Biochemist: The target is a PAAR domain-containing protein from Paenibacillus: MAGVALNGSEIKLSTKNDYVKFSYEWSERHSDGDGGHETRYYTGHGSTDADVEGTVSSTNLIFLNGVSIATVGDKTSEHWVANPSPSAPKGSIKSVSPGRSGSGEGEVSGGSTKFFYKGKSVAMIGSSVKTMLDTDTTIETGNEKINISS

The starting design is a 93-residue minibinder: DNQTLSLVDPDDPNKRYELSFTLDDDGKFYEAKSNFAEVEFDKDKKKFIFRDKDKKVPKPGIFLGIPEIDVDKGTISFLDEDGEKVTLPLSFN

Predicted structure:
Amino acid sequence: MAGVALNGSEIKLSTKNDYVKFSYEWSERHSDGDGGHETRYYTGHGSTDADVEGTVSSTNLIFLNGVSIATVGDKTSEHWVANPSPSAPKGSIKSVSPGRSGSGEGEVSGGSTKFFYKGKSVAMIGSSVKTMLDTDTTIETGNEKINISS
Amino acid sequence: DNQTLSLVDPDDPNKRYELSFTLDDDGKFYEAKSNFAEVEFDKDKKKFIFRDKDKKVPKPGIFLGIPEIDVDKGTISFLDEDGEKVTLPLSFN
């Protein structure tokens, strides 16, 4: 038994390892053998994780206390950020792919096996979500006064 | 505490089917009301009795969780105290 999930229910933060790739560049001065100097440029590469979080976006015409009840197939509105931020061990950052943050949609993928709306399982706290970064997480909040079985 | 489940009629956005129920501090249902059926609690049997408003025929039911509502079929369903699915029409004719 778990509380019913709703429009605006939060999903548990999840992490995509090594999602953010970055490059950095540094320079060194070298003697040219003639008493002068030249500057040479070098490139390095690194990666960092992305943390994703979000909320369920439900538009079902079934409401609990005026708030739409969530079902399997409902989208999530999500945002991810690089964490830790890209950091060059020397020199400076030159590129970050796909970026330092982003937005997108995931999907509610699990719900009750007993309660349905238009053939779609009703979701609850603990129901599965597949995020925009293809990580697995769960719905974390909902109406804890009204409980359903999985 | 009072919880209200609402379903909008797909053919009439101004028409709603509503089931309200009251929870005690332990989260147990002890009272229910609807705009589509008369509902009463039988204290001896510890069951909700649903009646068709036009026909006054009892439709027994026990409300242990959130009801399942099928807008296309026009039904509301819930589990009784034995865990069996009870389905009622949203229309009473």
């Amino acid at each position: 038994m778990a509380g019913v999930a709703l429009n605006g229910s939060e999903i548990k933060l999840s992490t995509k390892n090594d999602y953010v790739k970055f490059s950095y560049e540094w320079s060194e001065r070298h003697s040219d053998g003639d008493g002068g100097h030249e500057t040479r440029y070098y490139t390095g590469h690194g990666s960092t994780d992305a943390d994703v979080e979000g909320t369920v976006s439900s538009t079902n015409l079934i409401f609990l206390n005026g708030v739409s009840i969530a079902t399997v197939g409902d989208k999530t509105s999500e945002h991810w950020v690089a964490n830790p931020s890209p950091s060059a061990p020397k020199g400076s950052i030159k590129s970050v792919s796909p970026g330092r943050s982003g937005s997108g949609e995931g999907e509610v993928s699990g719900g009750s096996t007993k309660f349905f709306y238009k053939g779609k399982s009703v979701a609850m706290i603990g129901s599965s979500v597949k995020t925009m970064l293809d990580t697995d997480t769960t719905i974390e909040t909902g109406n804890e006064k009204i409980n359903i079985s999985s | 505490d009072n919880q209200t489940l609402s379903l909008v009629d797909p053919d009439d956005p101004n028409k709603r089917y509503e089931l309200s129920f009251t929870l005690d501090d332990d989260g147990k249902f002890y009272e229910a009301k609807s705009n589509f059926a008369e509902v009463e609690f039988d204290k001896d049997k510890k069951k909700f009795i649903f009646r068709d408003k036009d026909k006054k025929v009892p439709k027994p039911g026990i409300f242990l969780g959130i009801p399942e509502i099928d807008v296309d079929k026009g039904t509301i369903s819930f589990l009784d105290e034995d865990g069996e699915k009870v389905t009622l029409p949203l229309s009473f004719n």

Where do they meet?

Structural biologist: The binder's first strand pairs with the target, with T4, S6 and V8 making backbone hydrogen bonds to target N65, F63 and L61. Binder L5 and L7 rest against target I62, and binder F21 against target I146. Binder Q3 hydrogen-bonds to target N65 and N143, while binder D1 forms a salt bridge with target K145. All structures and binding effects here come from computation, not measurement.

Biochemist: In the first round, do Q to K at position 3, F to I at position 21 and E to R at position 68 leave the binder's affinity intact?

Structural biologist: No, predicted affinity drops. Lysine cannot accept hydrogen bonds as glutamine does, and isoleucine offers target I146 less surface than phenylalanine. Either might matter, but the variant has no reliable placement. The starting design remains our baseline, the best so far, on which each round builds.

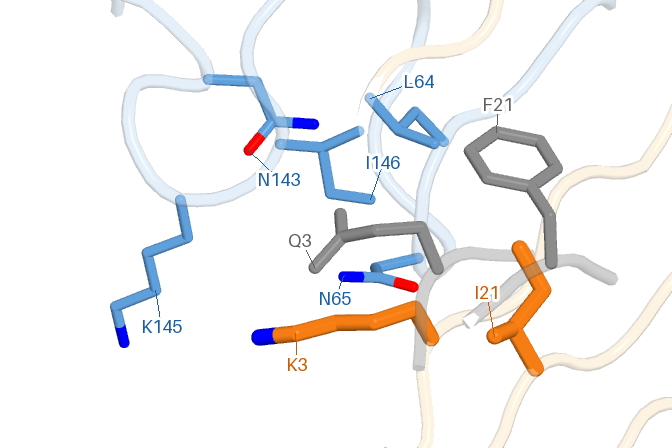
Q to K at position 3 and F to I at position 21 near target N65, N143 and I146, with old side chains gray, new ones orange and target residues blue. Only one of the repeated predictions is pictured each time, with dashes for its possible hydrogen bonds; the description keeps to bonds found in a majority of the models.

Biochemist: Is it a worse binder than the baseline after L to F at position 23, I to G at position 66 and N to Q at position 93?

Structural biologist: No, it is predicted to bind about the same. Binder F23 gains a contact with target I146 while binder F21 loses one, possibly an even trade. The other two positions have no stable contact before or after. Ties are not carried forward.

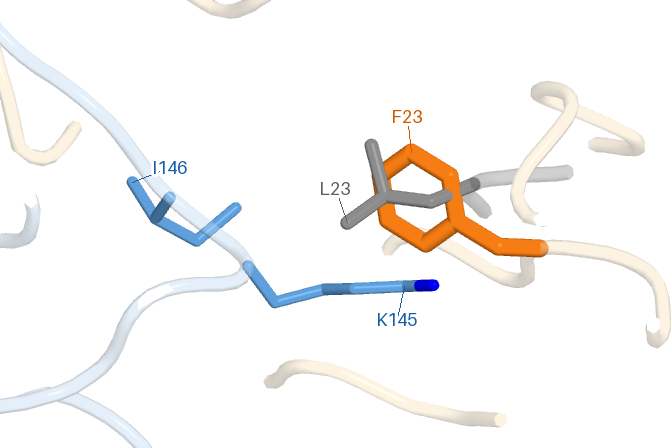
L to F at position 23, beside target K145 and I146.

Biochemist: Do V to W at position 8, V to W at position 71 and F to D at position 78 improve binding, or are they a liability?

Structural biologist: Neither; they are computed to be neutral. In the baseline, binder V8 touches target F63, binder F78 grazes target F115, and V71 has no lasting contact. The variant's position is uncertain, so contacts cannot explain the tie.

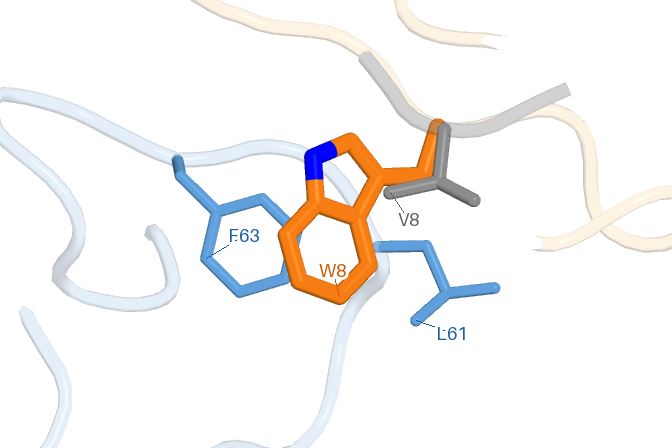
V to W at position 8, near target L61 and F63.

Biochemist: Are T to W at position 4, P to Y at position 67 and E to S at position 68 likely to make the binder stickier?

Structural biologist: No, predicted binding is unchanged. Binder W4 keeps threonine's backbone bonds to target N65 and adds packing against target N65 and G66. The binder shifts, with positions 67 and 68 still unengaged, and the extra packing brings no net gain.

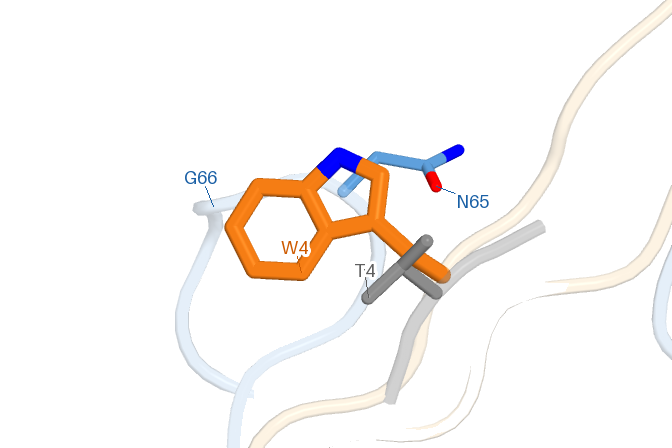
T to W at position 4, with target N65 and G66.

Biochemist: Does affinity survive L to H at position 23, I to L at position 66 and E to F at position 68?

Structural biologist: Yes, modelled affinity is intact. None of the original residues holds the target steadily, which may explain the tolerance, though the new complex is too uncertain to interpret.

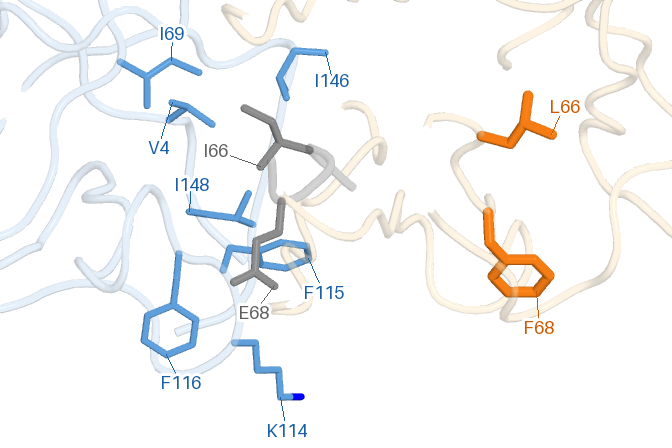
E to F at position 68 and I to L at position 66, overlaid on the earlier pose near target K114, F115 and F116.

Biochemist: Is the binder worse with E to V at position 68 alone?

Structural biologist: No, expected binding is about the same. Neither side chain makes a persistent target contact, so this charge seems dispensable.

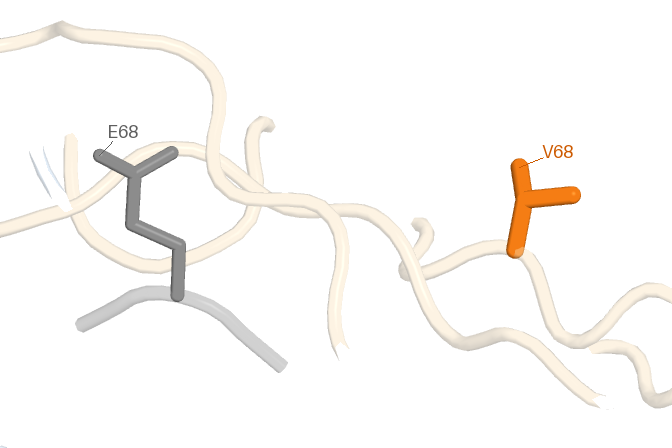
E to V at position 68, with the old binder overlaid on the new pose and no target residue nearby.

Biochemist: Are K to S at position 45, I to G at position 66 and E to P at position 81 an improvement or a liability?

Structural biologist: Neither; the prediction is neutral. These mutations alter charge and probably loop flexibility, but none of the positions engages the target before or after.

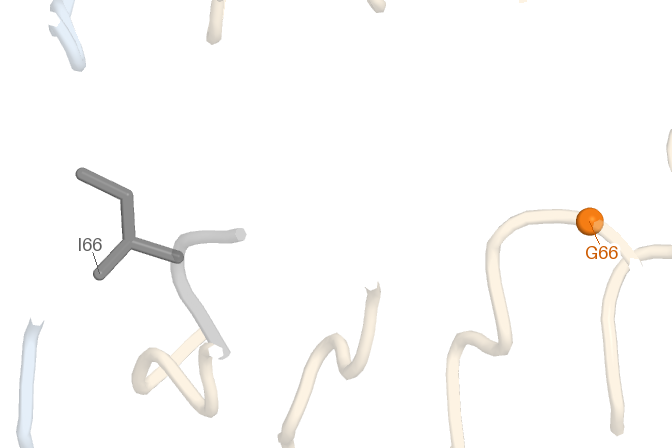
I to G at position 66, with the old binder superposed on the new pose and no target residue in range.

Biochemist: Should T to K at position 4, F to N at position 21 and E to D at position 68 make it stickier?

Structural biologist: No, it is predicted to be less sticky, with no dependable pose. Binder T4 bonds to target N65 through its backbone, which lysine could also do. Polar asparagine seems a poor replacement for F21 against target I146, but that mutation is not isolated. The baseline stands.

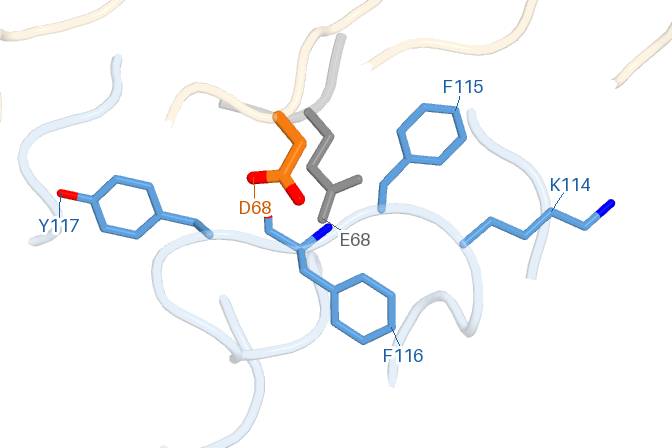
E to D at position 68, overlaid on the earlier pose near target K114, F115, F116 and Y117.

Biochemist: Do L to I at position 5, F to M at position 29 and E to W at position 68 leave affinity intact?

Structural biologist: Yes, computed affinity holds, although the binder moves. Binder I5 meets target I62 as leucine does, plausibly because both are similarly sized hydrophobes. Positions 29 and 68 remain without stable contacts.

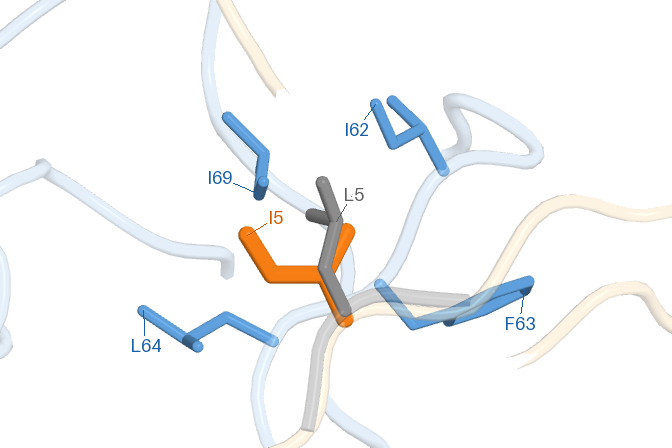
L to I at position 5, near target I62, F63 and L64.

Biochemist: Is it a worse binder than the baseline after P to T at position 67?

Structural biologist: No, it is predicted to bind far better, and this becomes the baseline. Neither residue contacts the target steadily, but the binder resettles. Its L5 moves from target I62 to L64, and its own I62 and I76 reach target F115. Binder D1 and F21 lose their packing against target K145 and I146.

Threonine suits strands and restores the backbone NH that proline lacks, so it may reshape the binder's sheet. Removing proline may not suffice, since the earlier round with tyrosine here, alongside two other mutations, is a tie.

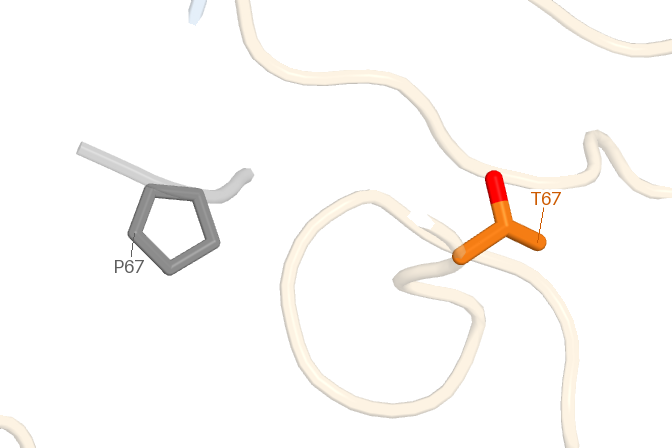
P to T at position 67, with the old binder overlaid on the new pose and no target residue close by.

Biochemist: Do L to S at position 7, P to E at position 60 and I to F at position 62 help binding, or are they a liability?

Structural biologist: They improve predicted binding, and all three are kept. Where binder I62 reaches only target F115, F62 lies against target I62, F115 and V122 and makes a backbone bond to target F116. The ring may fill this hydrophobic patch better, though it cannot be credited separately.

Binder S7 keeps target I62 but gives up Y117, and binder E60 just brushes both. Binder F63, F78 and P89 gain contacts, while I76 leaves target F115 and binder N93 loses a backbone bond to target K145.

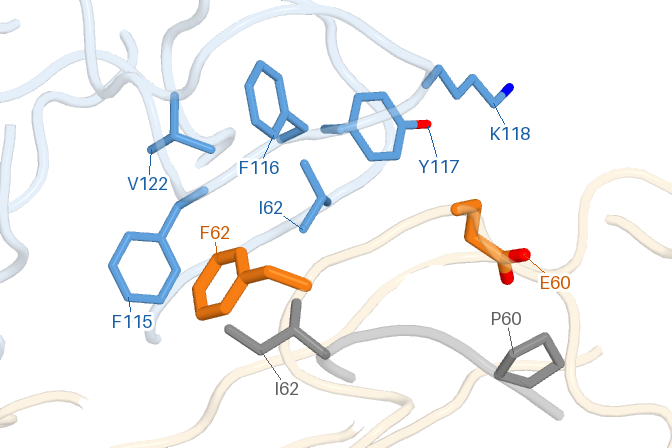
I to F at position 62 and P to E at position 60, near target I62, F115, K118 and V122.

Biochemist: Is Q to D at position 3 likely to make the binder stickier?

Structural biologist: No, it is predicted to be far less sticky and is dropped. Binder Q3 bridges target N65 and N143 and lies along K145 and I146. Aspartate is shorter, charged and has no side-chain hydrogen to donate, so it probably breaks that bridge, although the variant cannot be placed reliably.

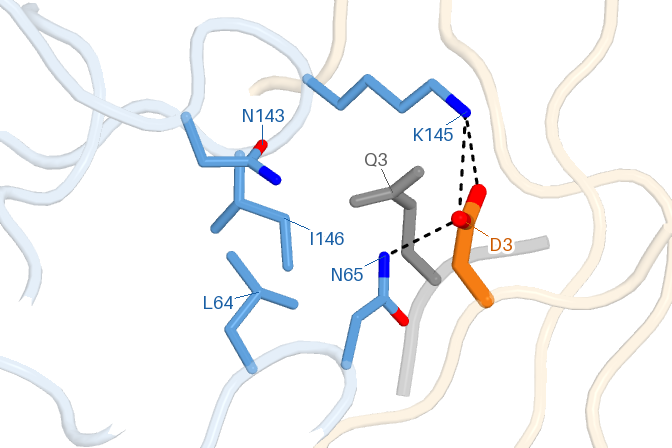
Q to D at position 3, among target N65, N143, K145 and I146.

Biochemist: Is affinity intact after F to V at position 29, D to A at position 52 and L to F at position 90?

Structural biologist: Predicted affinity actually increases, and all three join the baseline. Binder L90 only skims target M1, I146 and N147, whereas F90 settles against target F115, I146 and I148. Positions 29 and 52 have no stable contacts either way, making the larger hydrophobe a plausible but unproven cause. Binder I76 and N93 regain their contacts, P89 adds target S149, and binder F78 leaves target F115.

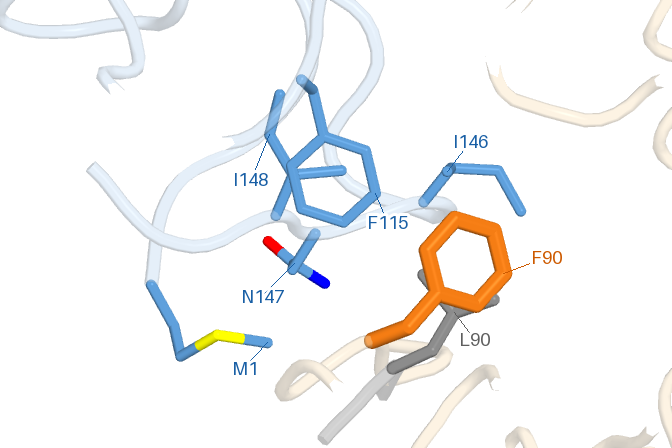
L to F at position 90, with target F115, I146 and I148.

Biochemist: Is the binder worse after S to Y at position 91?

Structural biologist: No, modelled binding is about the same, so serine stays. Both residues make a backbone bond to target N147. Tyrosine adds packing against target M1 and N147 without benefit, suggesting that the backbone does the work here.

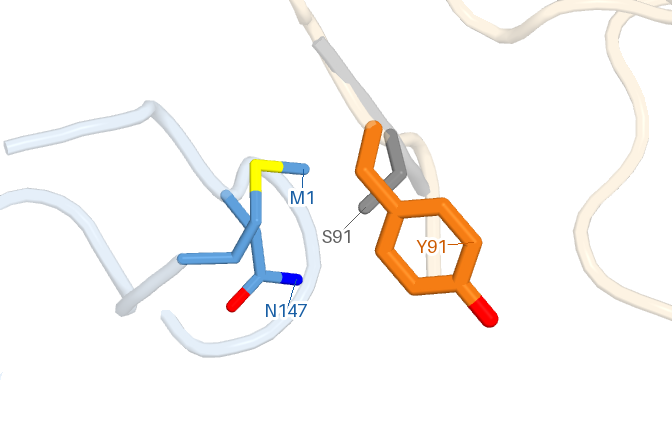
S to Y at position 91, beside target M1 and N147.

Biochemist: Do Q to Y at position 3, R to D at position 16 and F to Y at position 92 improve binding, or are they a liability?

Structural biologist: They are a predicted liability and are set aside. Binder Y3 still touches target K145 but loses I146 and the bonds to N65 and N143. Binder D16 lacks arginine's contact with target F63, and binder Y92 trades packing against target I146 for a backbone hydrogen bond to K145. The binder's D1 salt bridge also goes. Any of these losses could contribute, despite new contacts elsewhere.

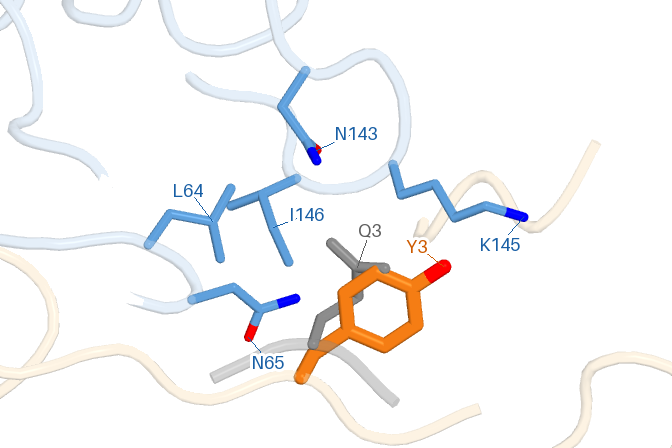
Q to Y at position 3, near target N65, N143 and K145.

Biochemist: Would E to P at position 60, F to V at position 62 and F to L at position 90 make it stickier?

Structural biologist: No, it is expected to be less sticky, so the baseline holds. Binder P60 lacks glutamate's contact with target K118. Binder V62 retains target F115 but misses I62 and V122, and binder L90 makes only glancing contacts. This fits a need for large rings, without separating the three effects.

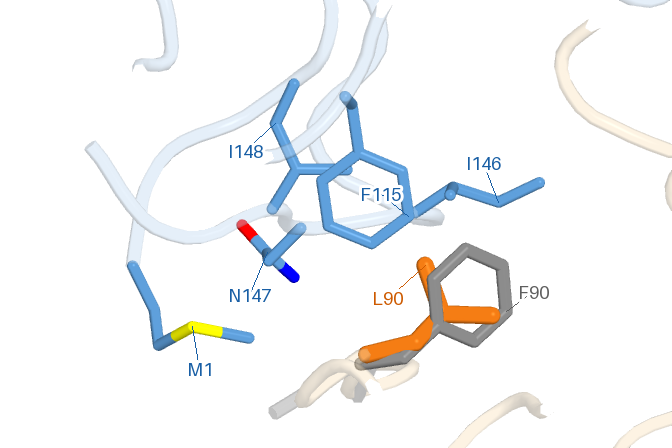
F to L at position 90, near target F115, I146 and I148.

Biochemist: Do T to S at position 4, V to L at position 8 and P to V at position 89 leave affinity intact?

Structural biologist: No, predicted affinity drops sharply. Binder S4 and L8 keep their backbone bonds, and L8 adds target F63. Binder V89 keeps target M1, loses S149 and gains a backbone bond to N147. Elsewhere some contacts appear, while binder F63, I76 and L88 come away from target I62, F115 and K114. These mixed changes do not explain so large a fall.

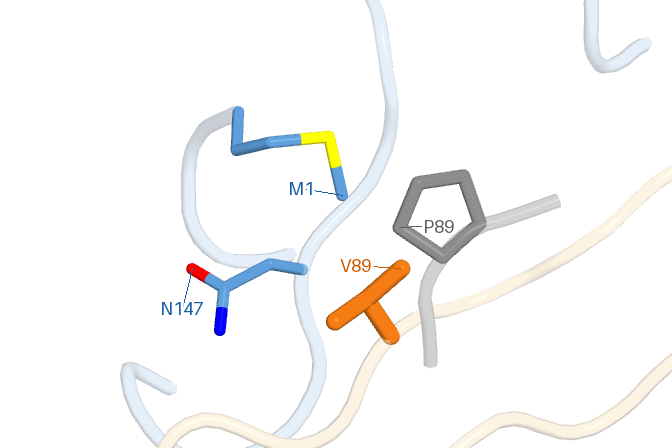
P to V at position 89, with the old binder overlaid on the new pose beside target M1 and N147.

Biochemist: Which design is best overall?

Structural biologist: The one carrying S7, V29, A52, E60, F62, T67 and F90. It has a confidently modelled interface and is predicted to bind far better than the start: DNQTLSSVDPDDPNKRYELSFTLDDDGKVYEAKSNFAEVEFDKDKKKFIFRAKDKKVPKEGFFLGITEIDVDKGTISFLDEDGEKVTLPFSFN

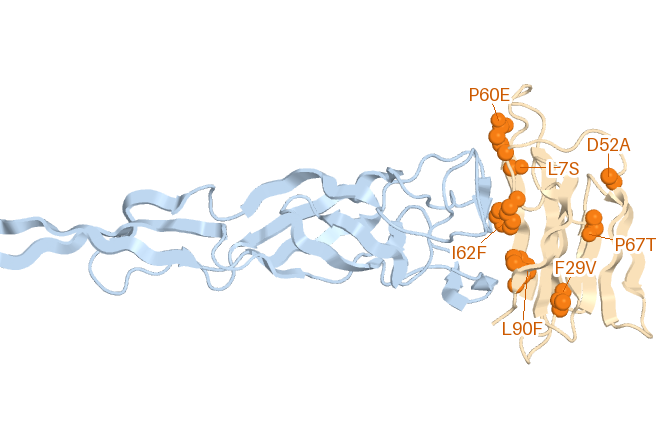
The final complex, with the target pale blue, the binder pale orange and mutated side chains as orange spheres.

Biochemist: What does this target want from a binder?

Structural biologist: The predictions favor backbone pairing along two stretches: binder positions 4, 6 and 8 with target N65, F63 and L61, and binder positions 91 and 93 with target N147 and K145. They favor glutamine at binder position 3 to bridge target N65 and N143, and threonine at binder position 67, apparently for its indirect effect on the pose. Phenylalanines at binder positions 62 and 90 seem suited to covering hydrophobic target I62, F115, V122, I146 and I148.

They argue against replacing binder Q3, shrinking those two rings while removing E60, or combining S4, L8 and V89. Extra bulk at binder positions 4 and 91, where the backbone already pairs, shows no predicted benefit.